# Mutations in a minibinder against a cyanobacterial SH3b domain-containing protein

An arginine on a target loop stood out in the binding site, because acidic side chains from two binder helices converged on it. The target was an SH3b domain-containing protein from Cyanobacteriota (the sequence may be one domain of it), and the binder was a helical minibinder of 65 residues. All structures and binding changes described here were predicted by computation, not observed in experiments.

Target sequence: MNKILSATIKTALISTTALAGLLLPNAIKPNAPAVAQNSQAVVYDPPSNVRATPNGRIICSVRNVRTINIYGQNNGWYVTDACGRTGYIHRSQISFENTHTGSGVRAGLCYVTNIRTGQLAVRHSPGGESFAGLNNGNTVQYIRGNSPWYLVTVVNGPNSAVNNRTGWVNANYLDCY

Starting binder: MNEEKREALLEVLKEMKKNPDKVTMEEFMKVHAVFENTNFSPEDEKILEEAFLELLKLMAEAKKQ

In silico complex, binder last:
């Protein structure tokens, strides 16, 4: 037996494995419907392979330009759930920058950008406790405030429950028109 | 079937989930590599994949800017 595993002998007697969801119910239960739990990046030049281990076997390929969730990196390999399981995509295949150019957008529309891990917190007060999170490419409408704290209303968040909510965000992660 | 390895991995993941802000990506990837280098039954793979994904989400929440 591997030494890192010796502390779990008590659990080795459990033979019922079909209950994976039941083994993790408390850990995966969302506390609020608005919380997104990850950062995002853009796959800009598909196809882009996602691998089971860094530089290992391919488990799927992202075949269209789109956003994917990322959770962190080590040595240039980003952890992603783009294949519906834990996988790895090389930094050369993704971008964190969003582009916004063009006429017709409202003054004060801002894009979330440059989040490398986690999310941009939406807070009850400047620097205060968060109640929601935003990902790269999400959009907010500036209401008032001065850098680093903007009061914003979420225009296009990570899901519909976050849309139209108003809170304070760190403006260093916003790219505004 | 590697029932002992499955149970040990679940226990390691359970301990990591208690303090997700203390788990480095390097540590996560080492534990995940043990999973990927072990031939588990389809049922055990599903259990472990969900446990790894849950840990990732907890780690990401702990690192919000």
């Amino acid at each position: 037996m591997n030494k890192i595993l010796s502390a779990t002998i008590k659990t080795a007697l459990i033979s019922t494995t079909a209950l994976a969801g039941l083994l993790l119910p408390n850990a995966i239960k969302p506390n609020a419907p608005a919380v997104a739990q990850n950062s995002q990046a853009v796959v800009y030049d598909p196809p882009s392979n996602v691998r089971a281990t860094p530089n290992g076997r391919i488990i799927c390929s992202v075949r269209n330009v789109r956003t994917i969730n990322i959770y962190g990196q080590n040595n240039g390999w980003y952890v992603t759930d783009a294949c519906g399981r834990t996988g790895y995509i090389h930094r050369s295949q993704i971008s964190f920058e969003n582009t916004h150019t063009g006429s017709g957008v409202r003054a004060g529309l801002c894009y979330v950008t440059n989040i490398r891990t986690g999310q941009l917190a939406v807070r009850h007060s400047p620097g205060g406790e968060s109640f929601a999170g935003l990902n790269n490419g999400n959009t907010v409408q500036y209401i008032r405030g001065n850098s680093p704290w903007y009061l914003v209303t979420v225009v296009n968040g990570p899901n519909s429950a976050v849309n139209n909510r108003t809170g304070w965000v760190n403006a260093n992660y916003l790219d505004c028109y | 079937m590697n029932e002992e390895k499955r149970e040990a991995l679940l226990e390691v993941l359970k301990e990591m989930k208690k303090n997700p802000d203390k788990v480095t990506m390097e540590e996560f990837m080492k534990v995940h590599a043990v999973f990927e280098n072990t031939n588990f039954s389809p049922e055990d793979e599903k259990i472990l994949e969900e446990a790894f994904l849950e840990l990732l989400k907890l780690m990401a929440e702990a690192k919000k800017q």

In the starting model, that arginine, target R85, formed salt bridges with binder E36 on helix 2 and E49 on helix 3. E36 also paired with target R57. Elsewhere on helix 2, binder M25, F28, M29 and H32 covered a patch that included target V79, T86 and Y88. On helix 3, binder L56, K57 and A60 gathered around target Y71. Each variant was made from the best design so far, called the reference, and compared with it.

(1) The L53W, K63F, Q65M variant was compared with the reference, and its predicted binding was far worse. On helix 3, binder L53 had rested against target R85, whereas the tryptophan lay against target Y71 and D81. F63 only grazed target V35, and position 65 stayed out of contact. The binder shifted, gaining some contacts but separating its M29 from target P54 and its A60 from target Y71, and the salt bridge from E49 to target R85 broke. The bulky indole may have forced this movement, although it was not tested alone.

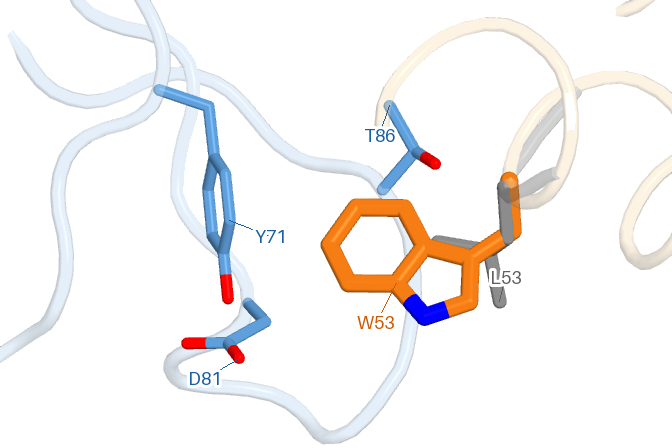
Binder L53W near target Y71, D81 and T86, with the old side chain in gray, the new one in orange and target residues in blue. Dashes in these pictures mark polar contacts in a single prediction; a bond that most other predictions lack is treated as absent in the text.

(2) After L9V, H32I and K57F, predicted affinity for the target was greatly reduced. Binder H32 had lain against target T86 and Y88 and hydrogen-bonded to Y88, while K57 had leaned on target Y71. L9, on helix 1, had made no lasting contact. The variant could not be placed reliably on the target, so its contacts were unknown. An isoleucine side chain cannot replace the histidine's hydrogen bond, which offered one possible explanation.

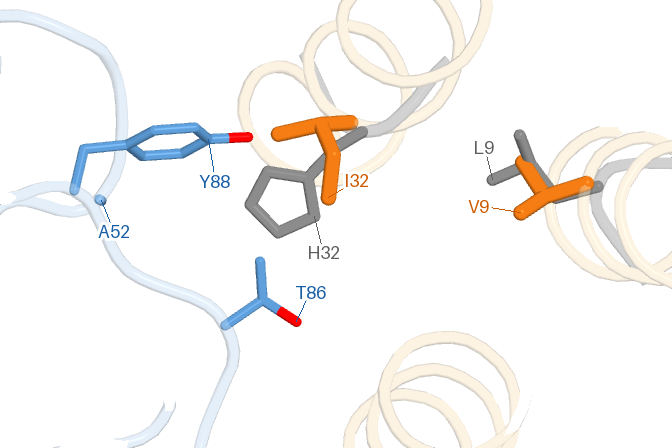
Binder H32I and L9V, overlaid on the reference pose, with target A52, T86 and Y88.

(3) The combination E3H, F52K and E54D was a predicted regression from the reference. Binder positions 3 and 54 had no stable target contact before or after, and position 52 only brushed target T86 with either side chain. The binder nevertheless moved: L53 left target R85 for Y71, A60 lost target Y71, and E49 gained a hydrogen bond to target T86. Replacing an aromatic ring with a charge may have disturbed the seating of helix 3, but the mutated residues' own contacts did not explain the result.

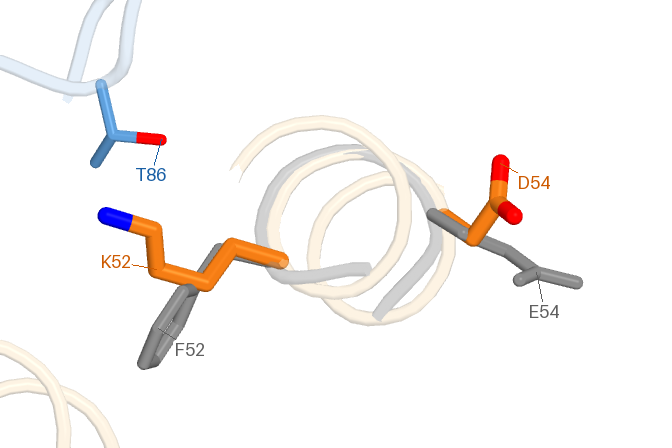
Binder E54D and F52K with target T86, the reference overlaid on the new pose.

(4) Applied alone to the reference, H32Y was predicted to disfavor binding strongly. The histidine had fitted against target T86 and Y88, whereas the tyrosine variant yielded no dependable model of the complex. Tyrosine is also aromatic and can form hydrogen bonds, but it is larger and holds its polar group farther out. Together with variant 2, this suggested that the site needed the compact shape of histidine and the placement of its hydrogen bond to target Y88.

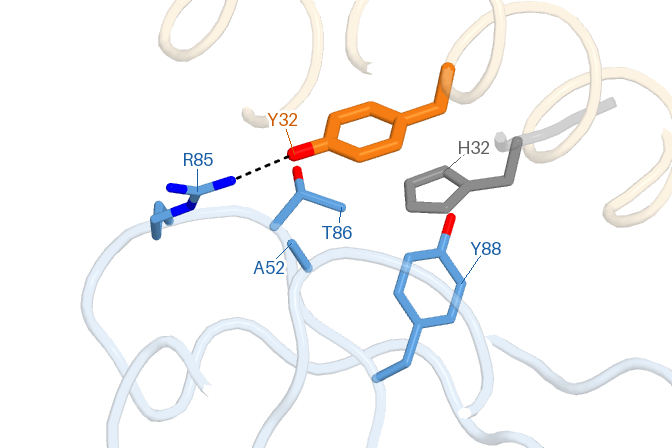
Binder H32Y with target A52, R85, T86 and Y88.

(5) The E49A variant was assessed against the reference, and its computed binding was better. On helix 3, binder E49 had contacted target R85, formed a salt bridge with it and hydrogen-bonded to the backbone of target T86. Alanine kept only the nonpolar contact with R85, and binder L53 moved off that arginine as the pose adjusted. These losses did not themselves explain a gain. Possibly the glutamate cost more to desolvate and accommodate than its polar bonds returned. E49A was carried forward in the new reference.

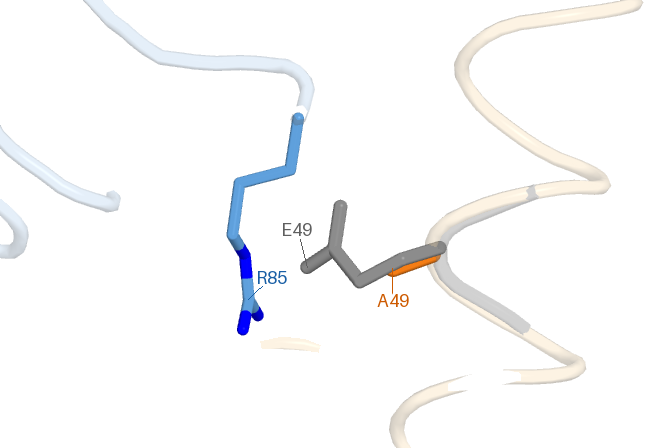
Binder E49A with target R85, the previous binder overlaid on the new pose.

(6) Modelled affinity after E4Q, E36M and E45L was sharply reduced. In the reference, binder E36 formed salt bridges with target R57 and R85, and binder E45 also paired with R85. M36 retained contact with target A52 and a backbone hydrogen bond to R57, but lost target T53 and the salt bridges. L45 made no lasting contact, and position 4 remained disengaged. Removing negative charge opposite the arginines was the likeliest cause, although the share of each mutation was unresolved.

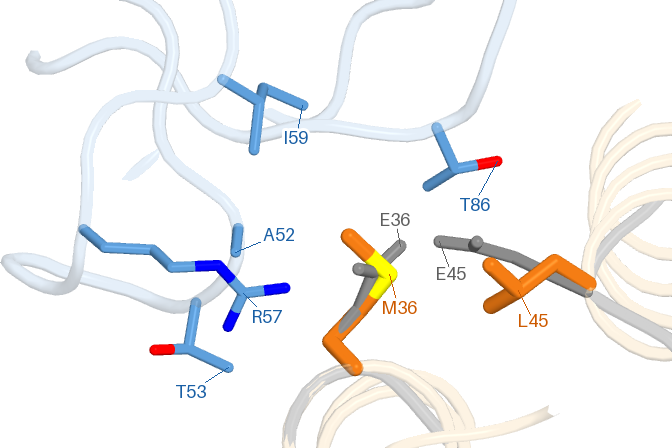
Binder E36M and E45L with target A52, T53, R57, I59 and T86.

(7) The set E4N, E36M and A60E marked a large predicted step back from the reference. Binder M36 stayed against target A52 and T53 but lost the glutamate's salt bridges and the backbone hydrogen bond to target R57. Binder A60 had touched target Q37 and Y71, whereas E60 kept only Y71. Position 4 again made no stable contact. Because E45 was retained here, the result pointed further toward a need for charge at position 36, though A60E may also have contributed.

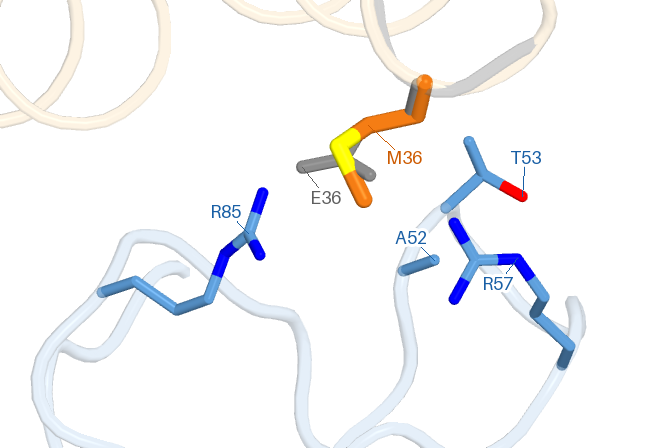
Binder E36M with target A52, T53, R57 and R85.

(8) Introduced together, V12A, E27D and F52Y were computed to disfavor binding. Shortening binder E27 removed a marginal contact with target L19. Y52 skimmed target T86 as the phenylalanine had, and position 12 had no steady contact in either form. These small differences did not account for the loss or the accompanying shift in pose. Altered packing among the binder's own helices was one possibility.

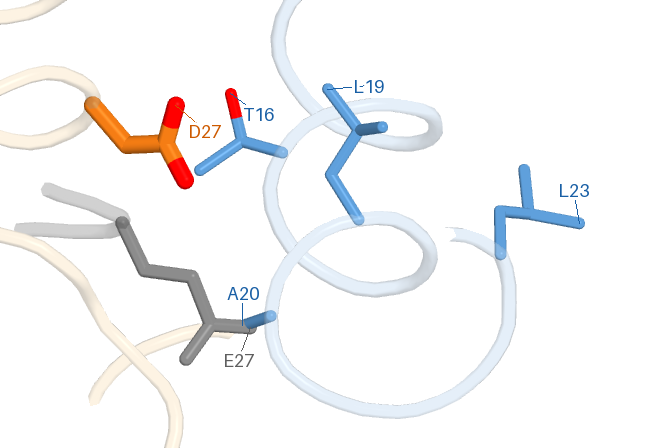
Binder E27D with target T16, L19, A20 and L23.

(9) The T24S, V31L, K63N variant was set against the reference, and its predicted binding was better. Near the end of helix 3, binder K63 had lain along target A36 and Q37. N63 instead contacted target V35 and hydrogen-bonded to the backbone of A36. S24, in a binder loop, lightly touched target P33 and A34, while position 31 stayed off the interface. In the shifted pose, binder M25 gained a backbone-to-backbone hydrogen bond with target A34 and a contact with A36, and binder M29 exchanged target P54 for V79. The gain plausibly came from this target loop, whose small side chains leave its backbone accessible to polar partners. No mutation could be credited alone, and all three were carried forward.

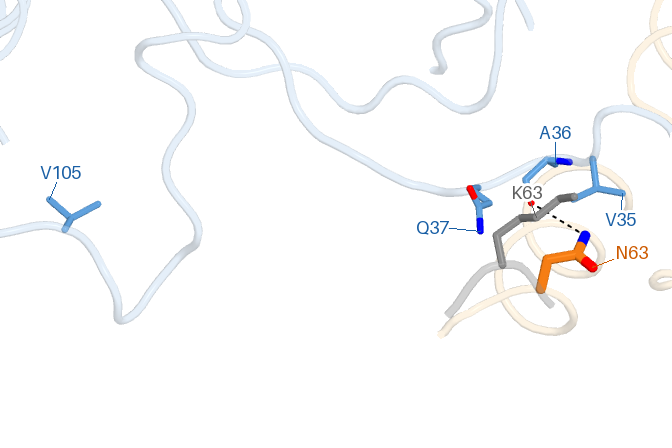
Binder K63N with target V35, A36, Q37 and V105.

(10) Predicted affinity after V34Y was essentially unchanged. Binder V34, on helix 2, had made no lasting target contact, and the longer tyrosine reached L5 near the target's N-terminus. An added hydrophobic contact outside the main site apparently brought little benefit, and the mutation was not kept.

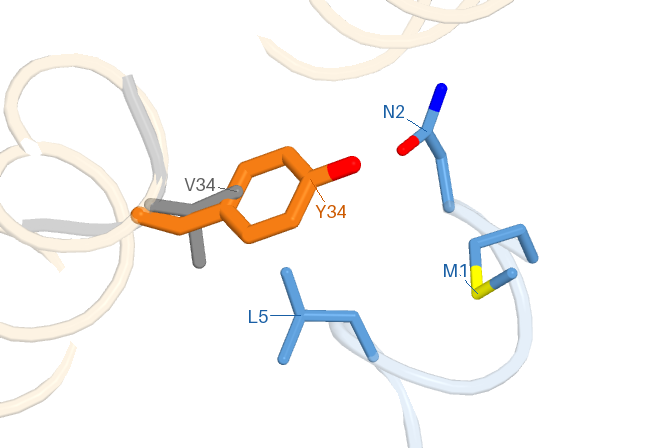
Binder V34Y with target M1, N2 and L5.

(11) The combination E15R, F28W and L53N was a large computed regression from the reference. Binder L53, which by now lay against target R85 again, became an asparagine that hydrogen-bonded to target T86. W28 kept the phenylalanine's contact with T86 and added target V79, while position 15 remained free. As the binder shifted, E45 lost its salt bridges to target R57 and R85, and A49 also left R85. The new contacts seemingly could not compensate for drawing helix 3 away from the arginines.

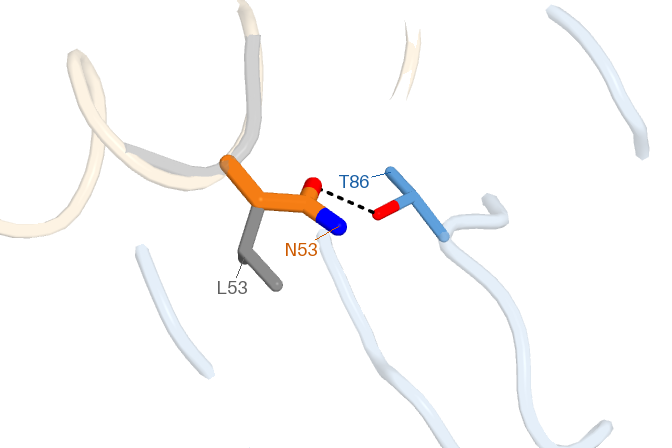
Binder L53N with target T86, the reference overlaid on the new pose.

(12) Applied to the reference, K22R was predicted to be about neutral for binding. Neither side chain at this binder loop position engaged the target steadily, and the exchange preserved the positive charge, consistent with the lack of effect. The reference kept K22.

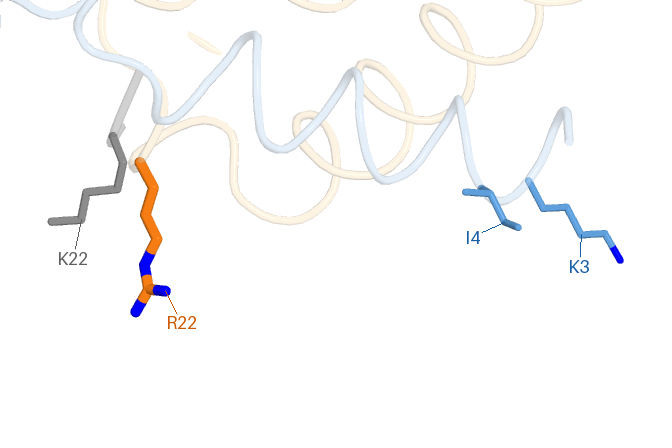
Binder K22R with target K3 and I4.

(13) The M29L, K30T, A60W variant was weighed against the reference, and its modelled binding was far worse. Binder A60 had nestled among target A36, Q37, N38 and Y71, but tryptophan retained only Y71. L29 kept target V79 and Y88 while trading N74 for P33, and T30 lost the lysine's faint contact with target T17. Binder M25 gained target P33 but lost A36, V79 and its backbone hydrogen bond with A34. A large ring in a space suited to a methyl group may have pushed the target loop away, although the other mutations could not be excluded.

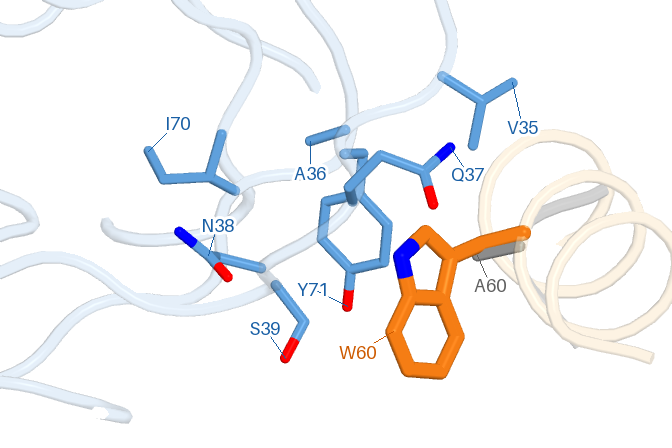
Binder A60W with target V35, A36, Q37, N38, S39, I70 and Y71.

(14) Expected affinity after L53I, M59I and A60L fell steeply. Binder I53 kept target R85 and added T86, whereas I59 lost the methionine's contact with target A36. L60 still touched target Y71 but met V35 and S39 in place of A36, Q37 and N38. Despite some new contacts elsewhere, binder M25 parted from target A34 and V35 and lost its backbone hydrogen bond. As in variant 13, a larger residue at position 60 coincided with a disturbed hold on this loop. The two β-branched isoleucines may also have made helix 3 less stable.

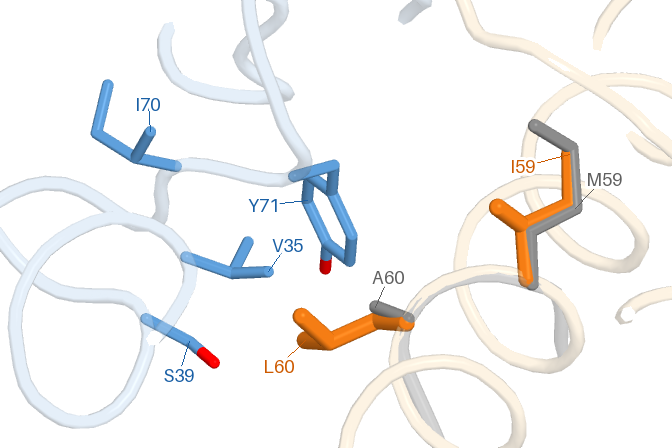
Binder A60L and M59I with target V35, S39, I70 and Y71.

(15) The set V23E, L56W and N63F amounted to a large predicted decline from the reference. Binder L56 had sat against target Y71 and V79, N63 had hydrogen-bonded to the backbone of target A36, and loop residue V23 had made no stable contact. No trustworthy placement emerged for the variant. Tryptophan may have overfilled the leucine's site, and a phenylalanine side chain cannot supply the asparagine's hydrogen bond, but neither effect was isolated.

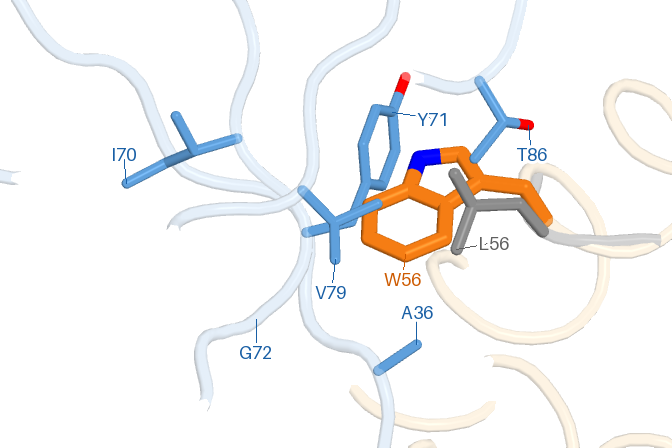
Binder L56W, overlaid on the reference pose, with target A36, I70, Y71, G72, V79 and T86.

The best design overall was variant 9, which carried T24S, V31L, E49A and K63N. Its predicted binding was far better than that of the starting design, and its interface was modelled with confidence.

Final binder: MNEEKREALLEVLKEMKKNPDKVSMEEFMKLHAVFENTNFSPEDEKILAEAFLELLKLMAEANKQ

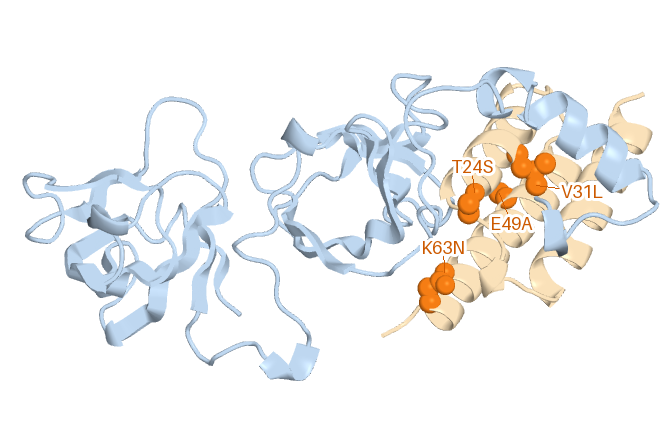
The final complex, with the target in pale blue, the binder in pale orange and the side chains changed by T24S, V31L, E49A and K63N as orange spheres.

Taken together, the predictions favored a binder that engaged three parts of the target. Opposite target R57 and R85, they favored glutamates at binder positions 36 and 45, with alanine at 49 and leucine at 53 resting against R85. Acidic residues did not help everywhere, since alanine outperformed a salt-bridging glutamate at 49. Across target Y71, V79, T86 and Y88, they favored a hydrogen-bonding histidine at binder position 32, accompanied by hydrophobic M25, F28, M29 and L56. Along the target loop from A34 to N38, they favored a small residue at binder position 60, contact from M59, and hydrogen bonds to the target backbone from N63 and the main chain of M25.

The predictions argued against replacing binder H32, removing the charge at 36, changing F52, enlarging A60, or placing bulky aromatic residues at 53, 56 or 63. Of these preferences, only those for histidine at 32 and alanine at 49 rested on single mutations, and the others were inferred from combined mutations and modelled contacts.